Interviewer: What is the target, and where does the binder sit?

Designer: It is a four helix bundle protein from a Gemmatimonadaceae bacterium, possibly one domain of the full protein. The site is mostly helical, with alanines and methionines among polar and charged residues.

Interviewer: The target sequence is: MQDHTKLLVWRKARALTVSVKEIARTFPPTLAPGLRAQLMRSTMSISATIAEGAGRATRVDFARFVTMAASSATETEHHLTVAGDLGLVEIGIVSRLVDRVVEVRRMLYGLHRALIAADEEEPREPTKSKPPNPAEPERRSDAL

The starting 66-residue minibinder is: MSEKEEIKKLKKKFKKLIKKAMKQAKKYGDDPEEVKDFMMKHLNKVGDSVKVLKYLIELFEEGLED

The predicted pose of the binder on its target:
Amino acid sequence: MQDHTKLLVWRKARALTVSVKEIARTFPPTLAPGLRAQLMRSTMSISATIAEGAGRATRVDFARFVTMAASSATETEHHLTVAGDLGLVEIGIVSRLVDRVVEVRRMLYGLHRALIAADEEEPREPTKSKPPNPAEPERRSDAL
Amino acid sequence: MSEKEEIKKLKKKFKKLIKKAMKQAKKYGDDPEEVKDFMMKHLNKVGDSVKVLKYLIELFEEGLED
Repeated sequence: MQDHTKLLVWRKARALTVSVKEIARTFPPTLAPGLRAQLMRSTMSISATIAEGAGRATRVDFARFVTMAASSATETEHHLTVAGDLGLVEIGIVSRLVDRVVEVRRMLYGLHRALIAADEEEPREPTKSKPPNPAEPERRSDAL
Repeated sequence: MSEKEEIKKLKKKFKKLIKKAMKQAKKYGDDPEEVKDFMMKHLNKVGDSVKVLKYLIELFEEGLED
């Protein structure tokens, strides 16, 4: 288990949610029905899923949640792009928000790689060793 | 209060927040069932972490503010 409030990527995702909320409040309700709700949900899911994953007991579980958070970041990029295409958000603002989403997604990919690499190194498979001999004190478990 | 009782209380609070979010969705022409399904999905992923559950409550409460 890890404290999500200590993760830079969580803090950036939380800040991104605030920024996207401020822009989404300005969407005319009739021009793009449902886009505001879809954008807000995908954006909120980034920080929510990071926090949910950090609370998991294992690195493998956390890595799965990190993948889900990255997918939500991809959805958010799509929804921001659509908002820009529809003229709901000025193109310069879209570009800056998308840059922040892309940064968060890259940090999530980096976190995923770190979690997977740490998991592969920590437990060594003891089946590659010779059968246990009760008289010998040497076993692989003491290497990790 | 035991941690198990606190989690139960916080999950109950989150479910009340779902009802509030559904009313807001209806007011703005959004599908209240999609809001419910979305929020339940996150509640189900929280496990038994008090810290994460408190954050989800904060996050979704902020989504209801002007």

How certain is what follows?

Designer: Both structures and outcomes are computed, not measured, and may be mistaken.

Interviewer: What does D30->E + L56->N do?

Designer: The binder's loop residue D30 grazes target A37, and L56, on helix 3, rests on target A48. The variant ranks far worse than the start and has no reliable pose. A polar asparagine probably makes a poor partner for alanine's methyl group, though the edits aren't separated.

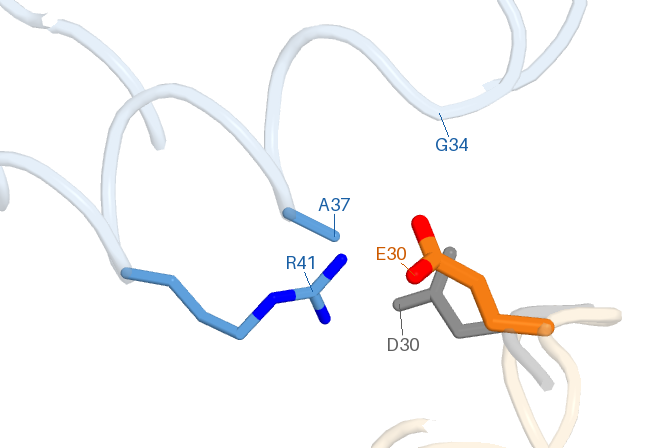
D30->E near target G34, A37 and R41, with the old side chain gray, the new one orange and target residues blue. Only one of the repeated predictions is pictured each time, with dashes for its possible hydrogen bonds; the text follows the consensus of the predictions, so the two can differ.

Interviewer: And K45->Y + F60->M + G63->N?

Designer: K45, on helix 2, lies against target E52 and F65. On helix 3, F60 meets target M44 and G63 brushes target K21. This is a much poorer predicted binder, with uncertain placement. Removing the positive charge beside target E52 may contribute.

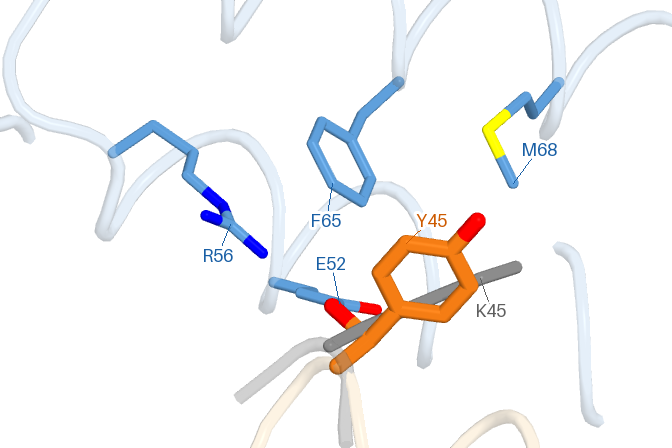
K45->Y beside target E52, R56, F65 and M68.

Interviewer: How about D30->E + V35->I?

Designer: D30 lightly touches target A37, as V35 on helix 2 does target R41. The pair ranks far worse. No dependable pose emerges, and such faint contacts don't explain why.

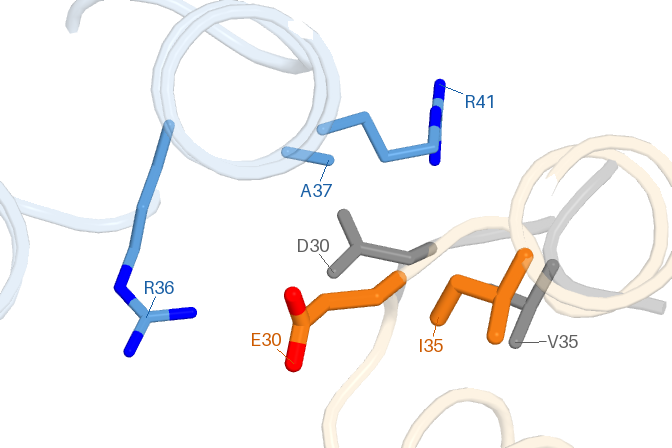
D30->E + V35->I with target R36, A37 and R41.

Interviewer: What happens with D30->E + F38->H + V52->L?

Designer: D30 is near target A37, F38 on helix 2 leans on target R41, and V52 on helix 3 sits against target A51 and E52. The result is a far poorer predicted binder, without a settled pose. Histidine may offer arginine less packing surface, or leucine may crowd the valine's space.

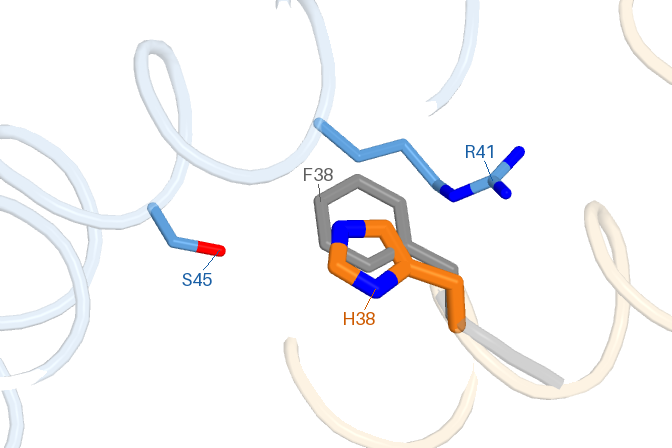
F38->H beside target R41 and S45.

Interviewer: And D30->E + V52->N?

Designer: These again alter the light touch on target A37 and the packing against target A51 and E52. The design ranks far worse and cannot be placed reliably. Burying asparagine's amide without hydrogen-bond partners could be the cost.

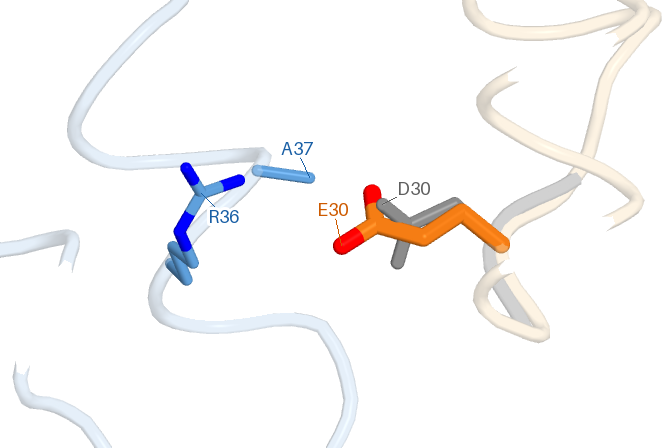
D30->E near target R36 and A37.

Interviewer: What about D30->E + K45->R?

Designer: D30 skims target A37, while K45 contacts target E52 and F65. This is a better predicted binder and becomes the best design so far, so both edits carry forward. E30 only grazes target R36 and A37. R45 keeps lysine's contacts, reaches target M68 and forms a salt bridge with target E52. Arginine's broad, charged tip plausibly suits that mixed acidic and hydrophobic patch, although neither edit appears alone.

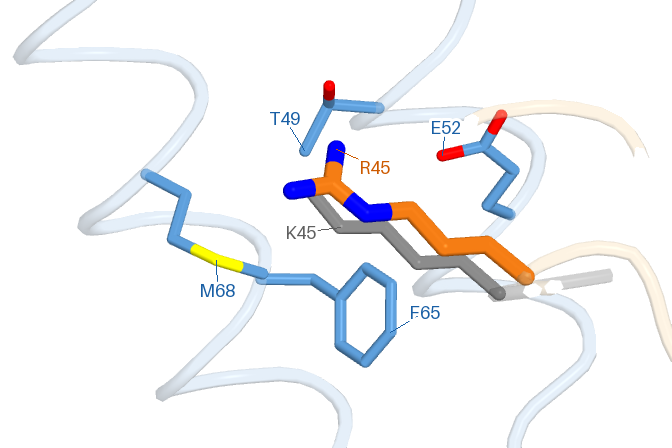
K45->R among target T49, E52, F65 and M68.

Interviewer: From there, what does Y28->R + L59->F do?

Designer: Y28, on helix 1, brushes target P29, and L59, on helix 3, covers target M44 and A48. The variant ranks far worse. The binder shifts, F59 meets target T17 and M44, and binder K51 stops packing against target H4. R28 lies near target R36, so charge repulsion is a possible cause.

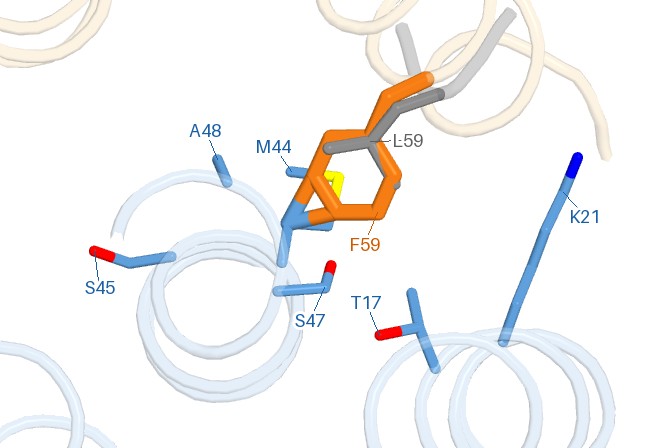
L59->F with target T17, M44 and A48.

Interviewer: And Y55->F + L56->N + L59->F?

Designer: Y55, on helix 3, nestles against target W10, S47 and A51, hydrogen bonding to that serine. L56 and L59 share target A48, and L59 also meets target M44. This round gives a much poorer predicted binder with no clear pose. Losing both tyrosine's hydroxyl and L56's nonpolar contact may be responsible.

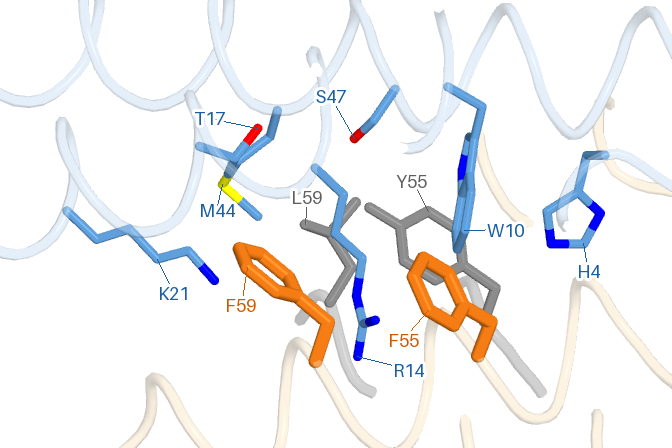
Y55->F + L59->F near target W10, T17, M44 and S47.

Interviewer: How does K13->E + V35->I + V52->L fare?

Designer: K13, on helix 1, has no consistent target contact. V35 grazes target R41, and V52 abuts target A51 and E52. It ranks far worse, its placement unresolved. Both nonpolar edits add bulk, so crowding is conceivable.

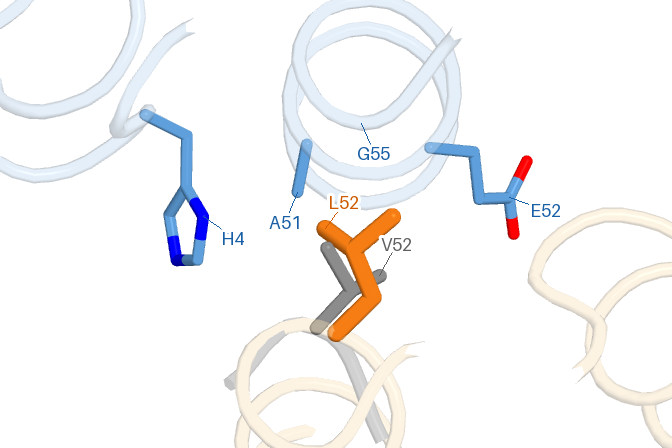
V52->L beside target H4, A51, E52 and G55.

Interviewer: What about H42->L + K51->L + Y55->W?

Designer: H42, on helix 2, hydrogen bonds to target S45 and E52 and touches target A48. K51, on helix 3, meets target H4 and forms a salt bridge with target D3. Y55 bonds to target S47. The combination is a far poorer predicted binder, lacking a reliable pose. The replacements probably cannot reproduce those polar links.

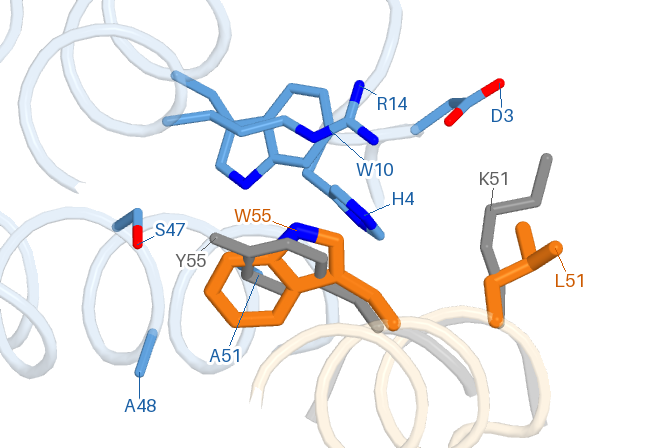
K51->L + Y55->W with target D3, H4, W10 and S47.

Interviewer: And K51->R + L59->Q?

Designer: K51 pairs with target D3, and L59 lies over target M44 and A48. This ranks far worse, and no firm pose results. Arginine preserves the charge, so I suspect the polar glutamine on a nonpolar patch.

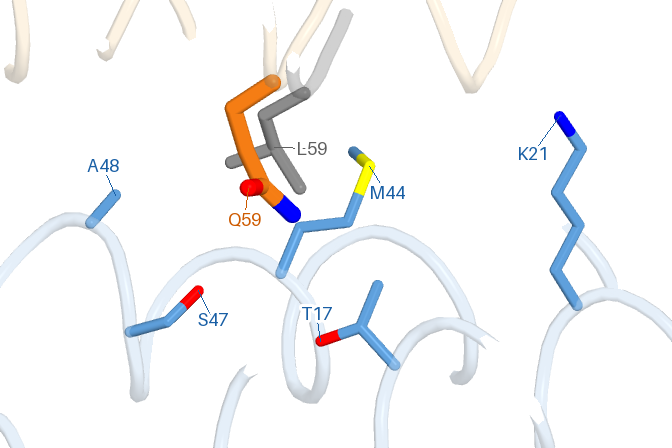
L59->Q near target T17, M44 and A48.

Interviewer: What comes of H42->L + R45->K + G63->W?

Designer: H42 bonds to target S45 and E52, R45 spans target E52, F65 and M68, and G63 has no regular partner. The design ranks worse. L42 only skims the target, K45 retains just target F65, and L59 leaves target A48. W63 spreads across target K21, A24, R25, R36, M40 and M44. Binder Y28 gains packing, and binder E62 trades its backbone hydrogen bond with target K21 for a salt bridge. These additions apparently don't offset the losses around target E52.

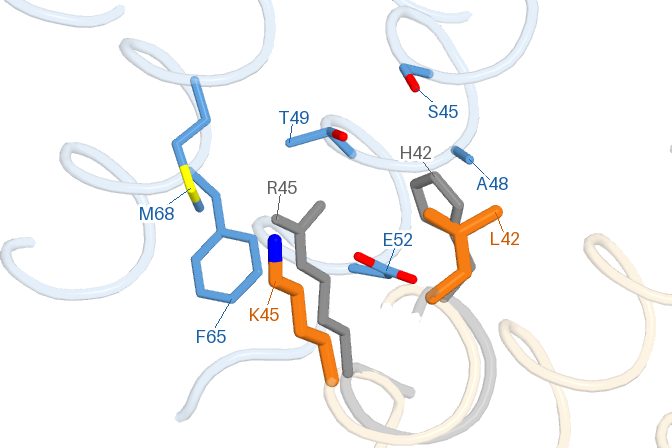
H42->L + R45->K beside target S45, E52, F65 and M68.

Interviewer: And R45->L + F60->M?

Designer: R45 holds the salt bridge to target E52 and its neighboring packing, while F60 rests on target M44. Together the edits make a much poorer predicted binder. The pose moves, and neither new residue keeps a steady contact. Binder K51 and L56 lose packing with target D3 and A48, and binder E58 loses its salt bridge to target R14. The replaced residues may help hold both helices in register.

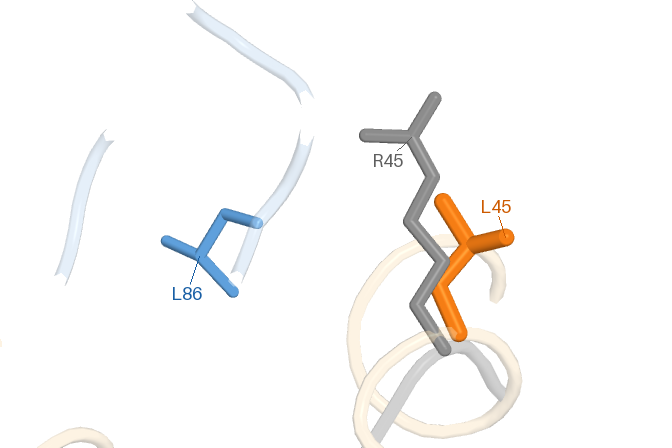
R45->L with target L86.

Interviewer: How about L56->W + L59->G?

Designer: Both leucines touch target A48, and L59 also covers target M44. The variant ranks far worse, with no trustworthy placement. Tryptophan may be too bulky here, while glycine removes packing and can loosen a helix.

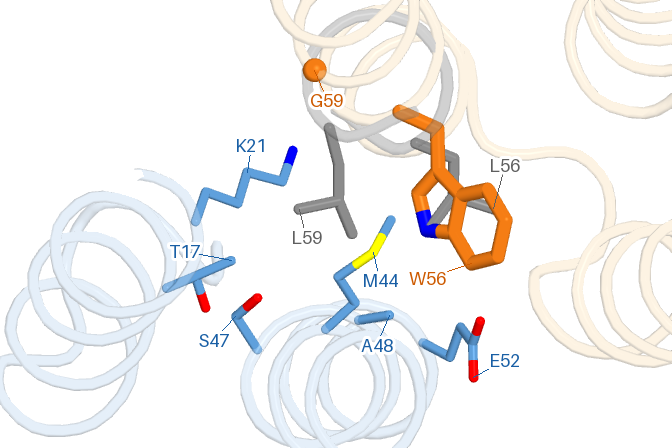
L56->W + L59->G near target M44, A48 and E52.

Interviewer: What does V35->G + R45->V do?

Designer: V35 just reaches target R41, and R45 engages target E52, F65 and M68. It yields a far poorer predicted binder whose pose is unclear. Valine lacks arginine's reach and charge, and both edits could weaken helix 2.

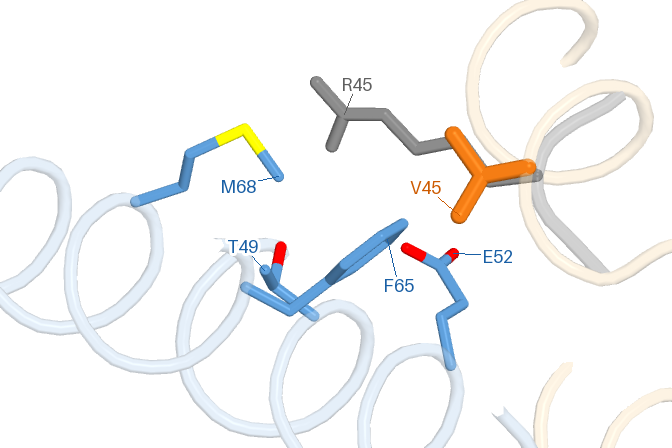
R45->V beside target T49, E52, F65 and M68.

Interviewer: And E30->S + F38->Y + K51->N?

Designer: E30 brushes target R36 and A37, F38 lies along target R41, and K51 contacts target D3 and H4. This round ranks worse. S30 grazes target P33 and A37. Y38 keeps the packing and adds hydrogen bonds to target S45 and the backbone of target R41, but N51 scarcely reaches target H4. Losing the salt bridge to target D3 may outweigh the new bonds.

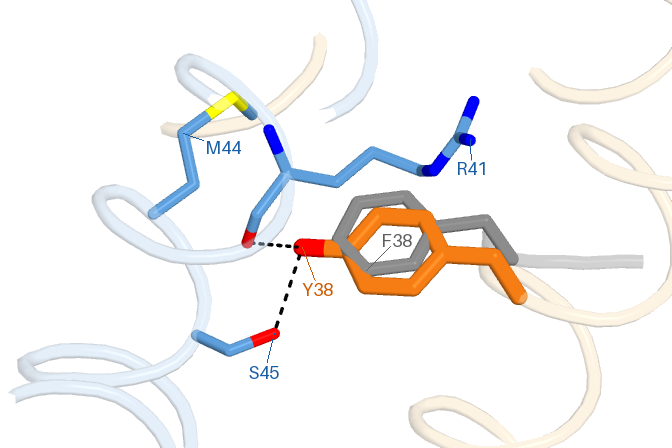
F38->Y with target R41, M44 and S45.

Interviewer: What about L59->F + G63->V + E65->F?

Designer: L59 covers target M44 and A48, while G63 and the binder's loop residue E65 have no steady partners. The variant ranks better, and all three edits join the best design so far. F59 and V63 both meet target T17 and M44, and F59 also reaches target R14. Binder F65 makes a backbone hydrogen bond with target K21.

Elsewhere, F38 gains target M44, and Y55 gains packing with target H4 and a hydrogen bond to target W10. Y55's packing against target S47 and E58's salt bridge to target R14 disappear. Fuller nonpolar coverage around target M44 is the likely benefit, though no single edit can claim it.

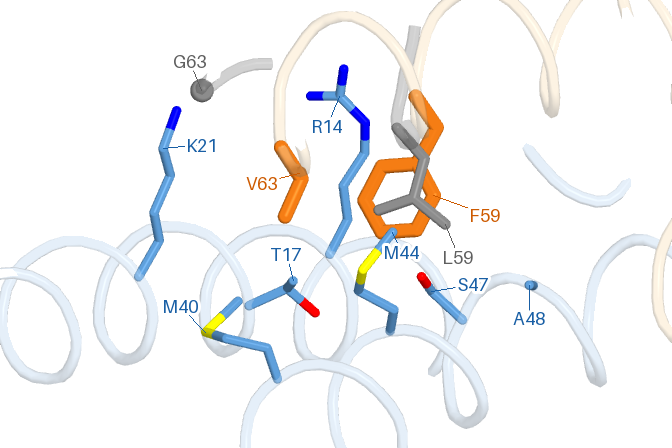
L59->F + G63->V among target R14, T17, K21 and M44.

Interviewer: How does K51->M + L56->N + E62->L fare?

Designer: K51 and E62, both on helix 3, form salt bridges with target D3 and R14 respectively, and L56 now contacts target A48 and E52. This is a much poorer predicted binder. M51 has no lasting contact, N56 only grazes leucine's partners, and L62 keeps just a backbone hydrogen bond with target K21. Lost charge pairing and looser packing probably add up.

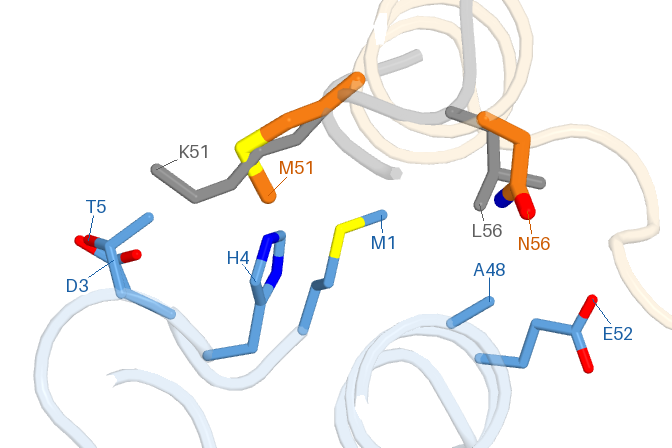
K51->M + L56->N near target D3, H4, A48 and E52.

Interviewer: And H42->W + R45->Y + D66->N?

Designer: H42 bonds to target S45 and E52. R45 lies against target E52, F65 and M68, now with a hydrogen bond to target T49 and a backbone one with target R56. Loop residue D66 pairs with target R25. The design ranks far worse and has no convincing pose. Large rings may disrupt the polar network, and asparagine cannot keep the salt bridge.

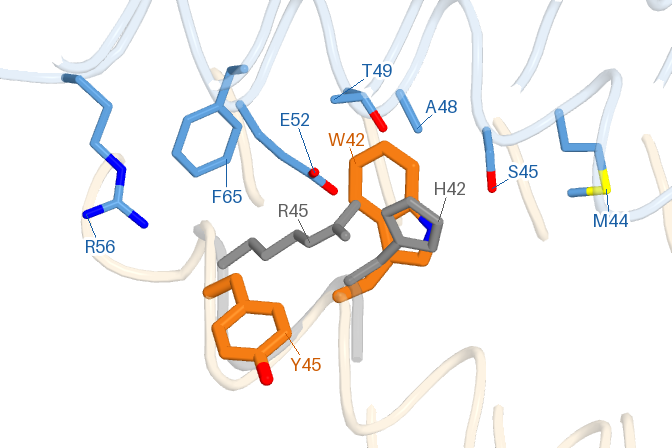
H42->W + R45->Y beside target S45, T49, E52 and F65.

Interviewer: Which design comes out on top?

Designer: The one carrying D30->E + K45->R + L59->F + G63->V + E65->F. It ranks better than the start, and its interface is predicted with confidence.

Its sequence is: MSEKEEIKKLKKKFKKLIKKAMKQAKKYGEDPEEVKDFMMKHLNRVGDSVKVLKYLIEFFEEVLFD

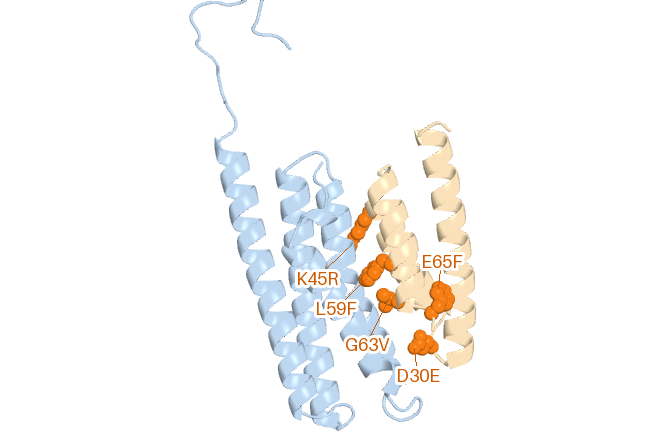
The whole final complex, with the target pale blue, the binder pale orange and side chains that differ from the start as orange spheres.

Interviewer: So what does this target want from a binder?

Designer: The edits come in groups, so preferences at single positions are inferences. The predictions favor nonpolar coverage of target M44 by binder F38, F59, F60, V63 and L64, with modestly sized V52 and L56 against target A51 and A48. Binder Y55 supplies a ring for packing, along with hydrogen bonds to target W10 and S47.

Around that center they favor matched polar groups: binder H42 bonding to target S45 and E52, a long, positive R45 beside target E52, F65 and M68, and a positive K51 at target D3. The binder's acidic E30, E34, E62 and D66 pair with target R36, R41, R14 and R25 respectively.

The predictions disfavor combinations that put polar side chains at binder positions 52, 56 or 59, enlarge 52 or 56, introduce glycine into the contact helices, replace H42, remove the charge at 45 or 51, or bring a positive charge near target R36.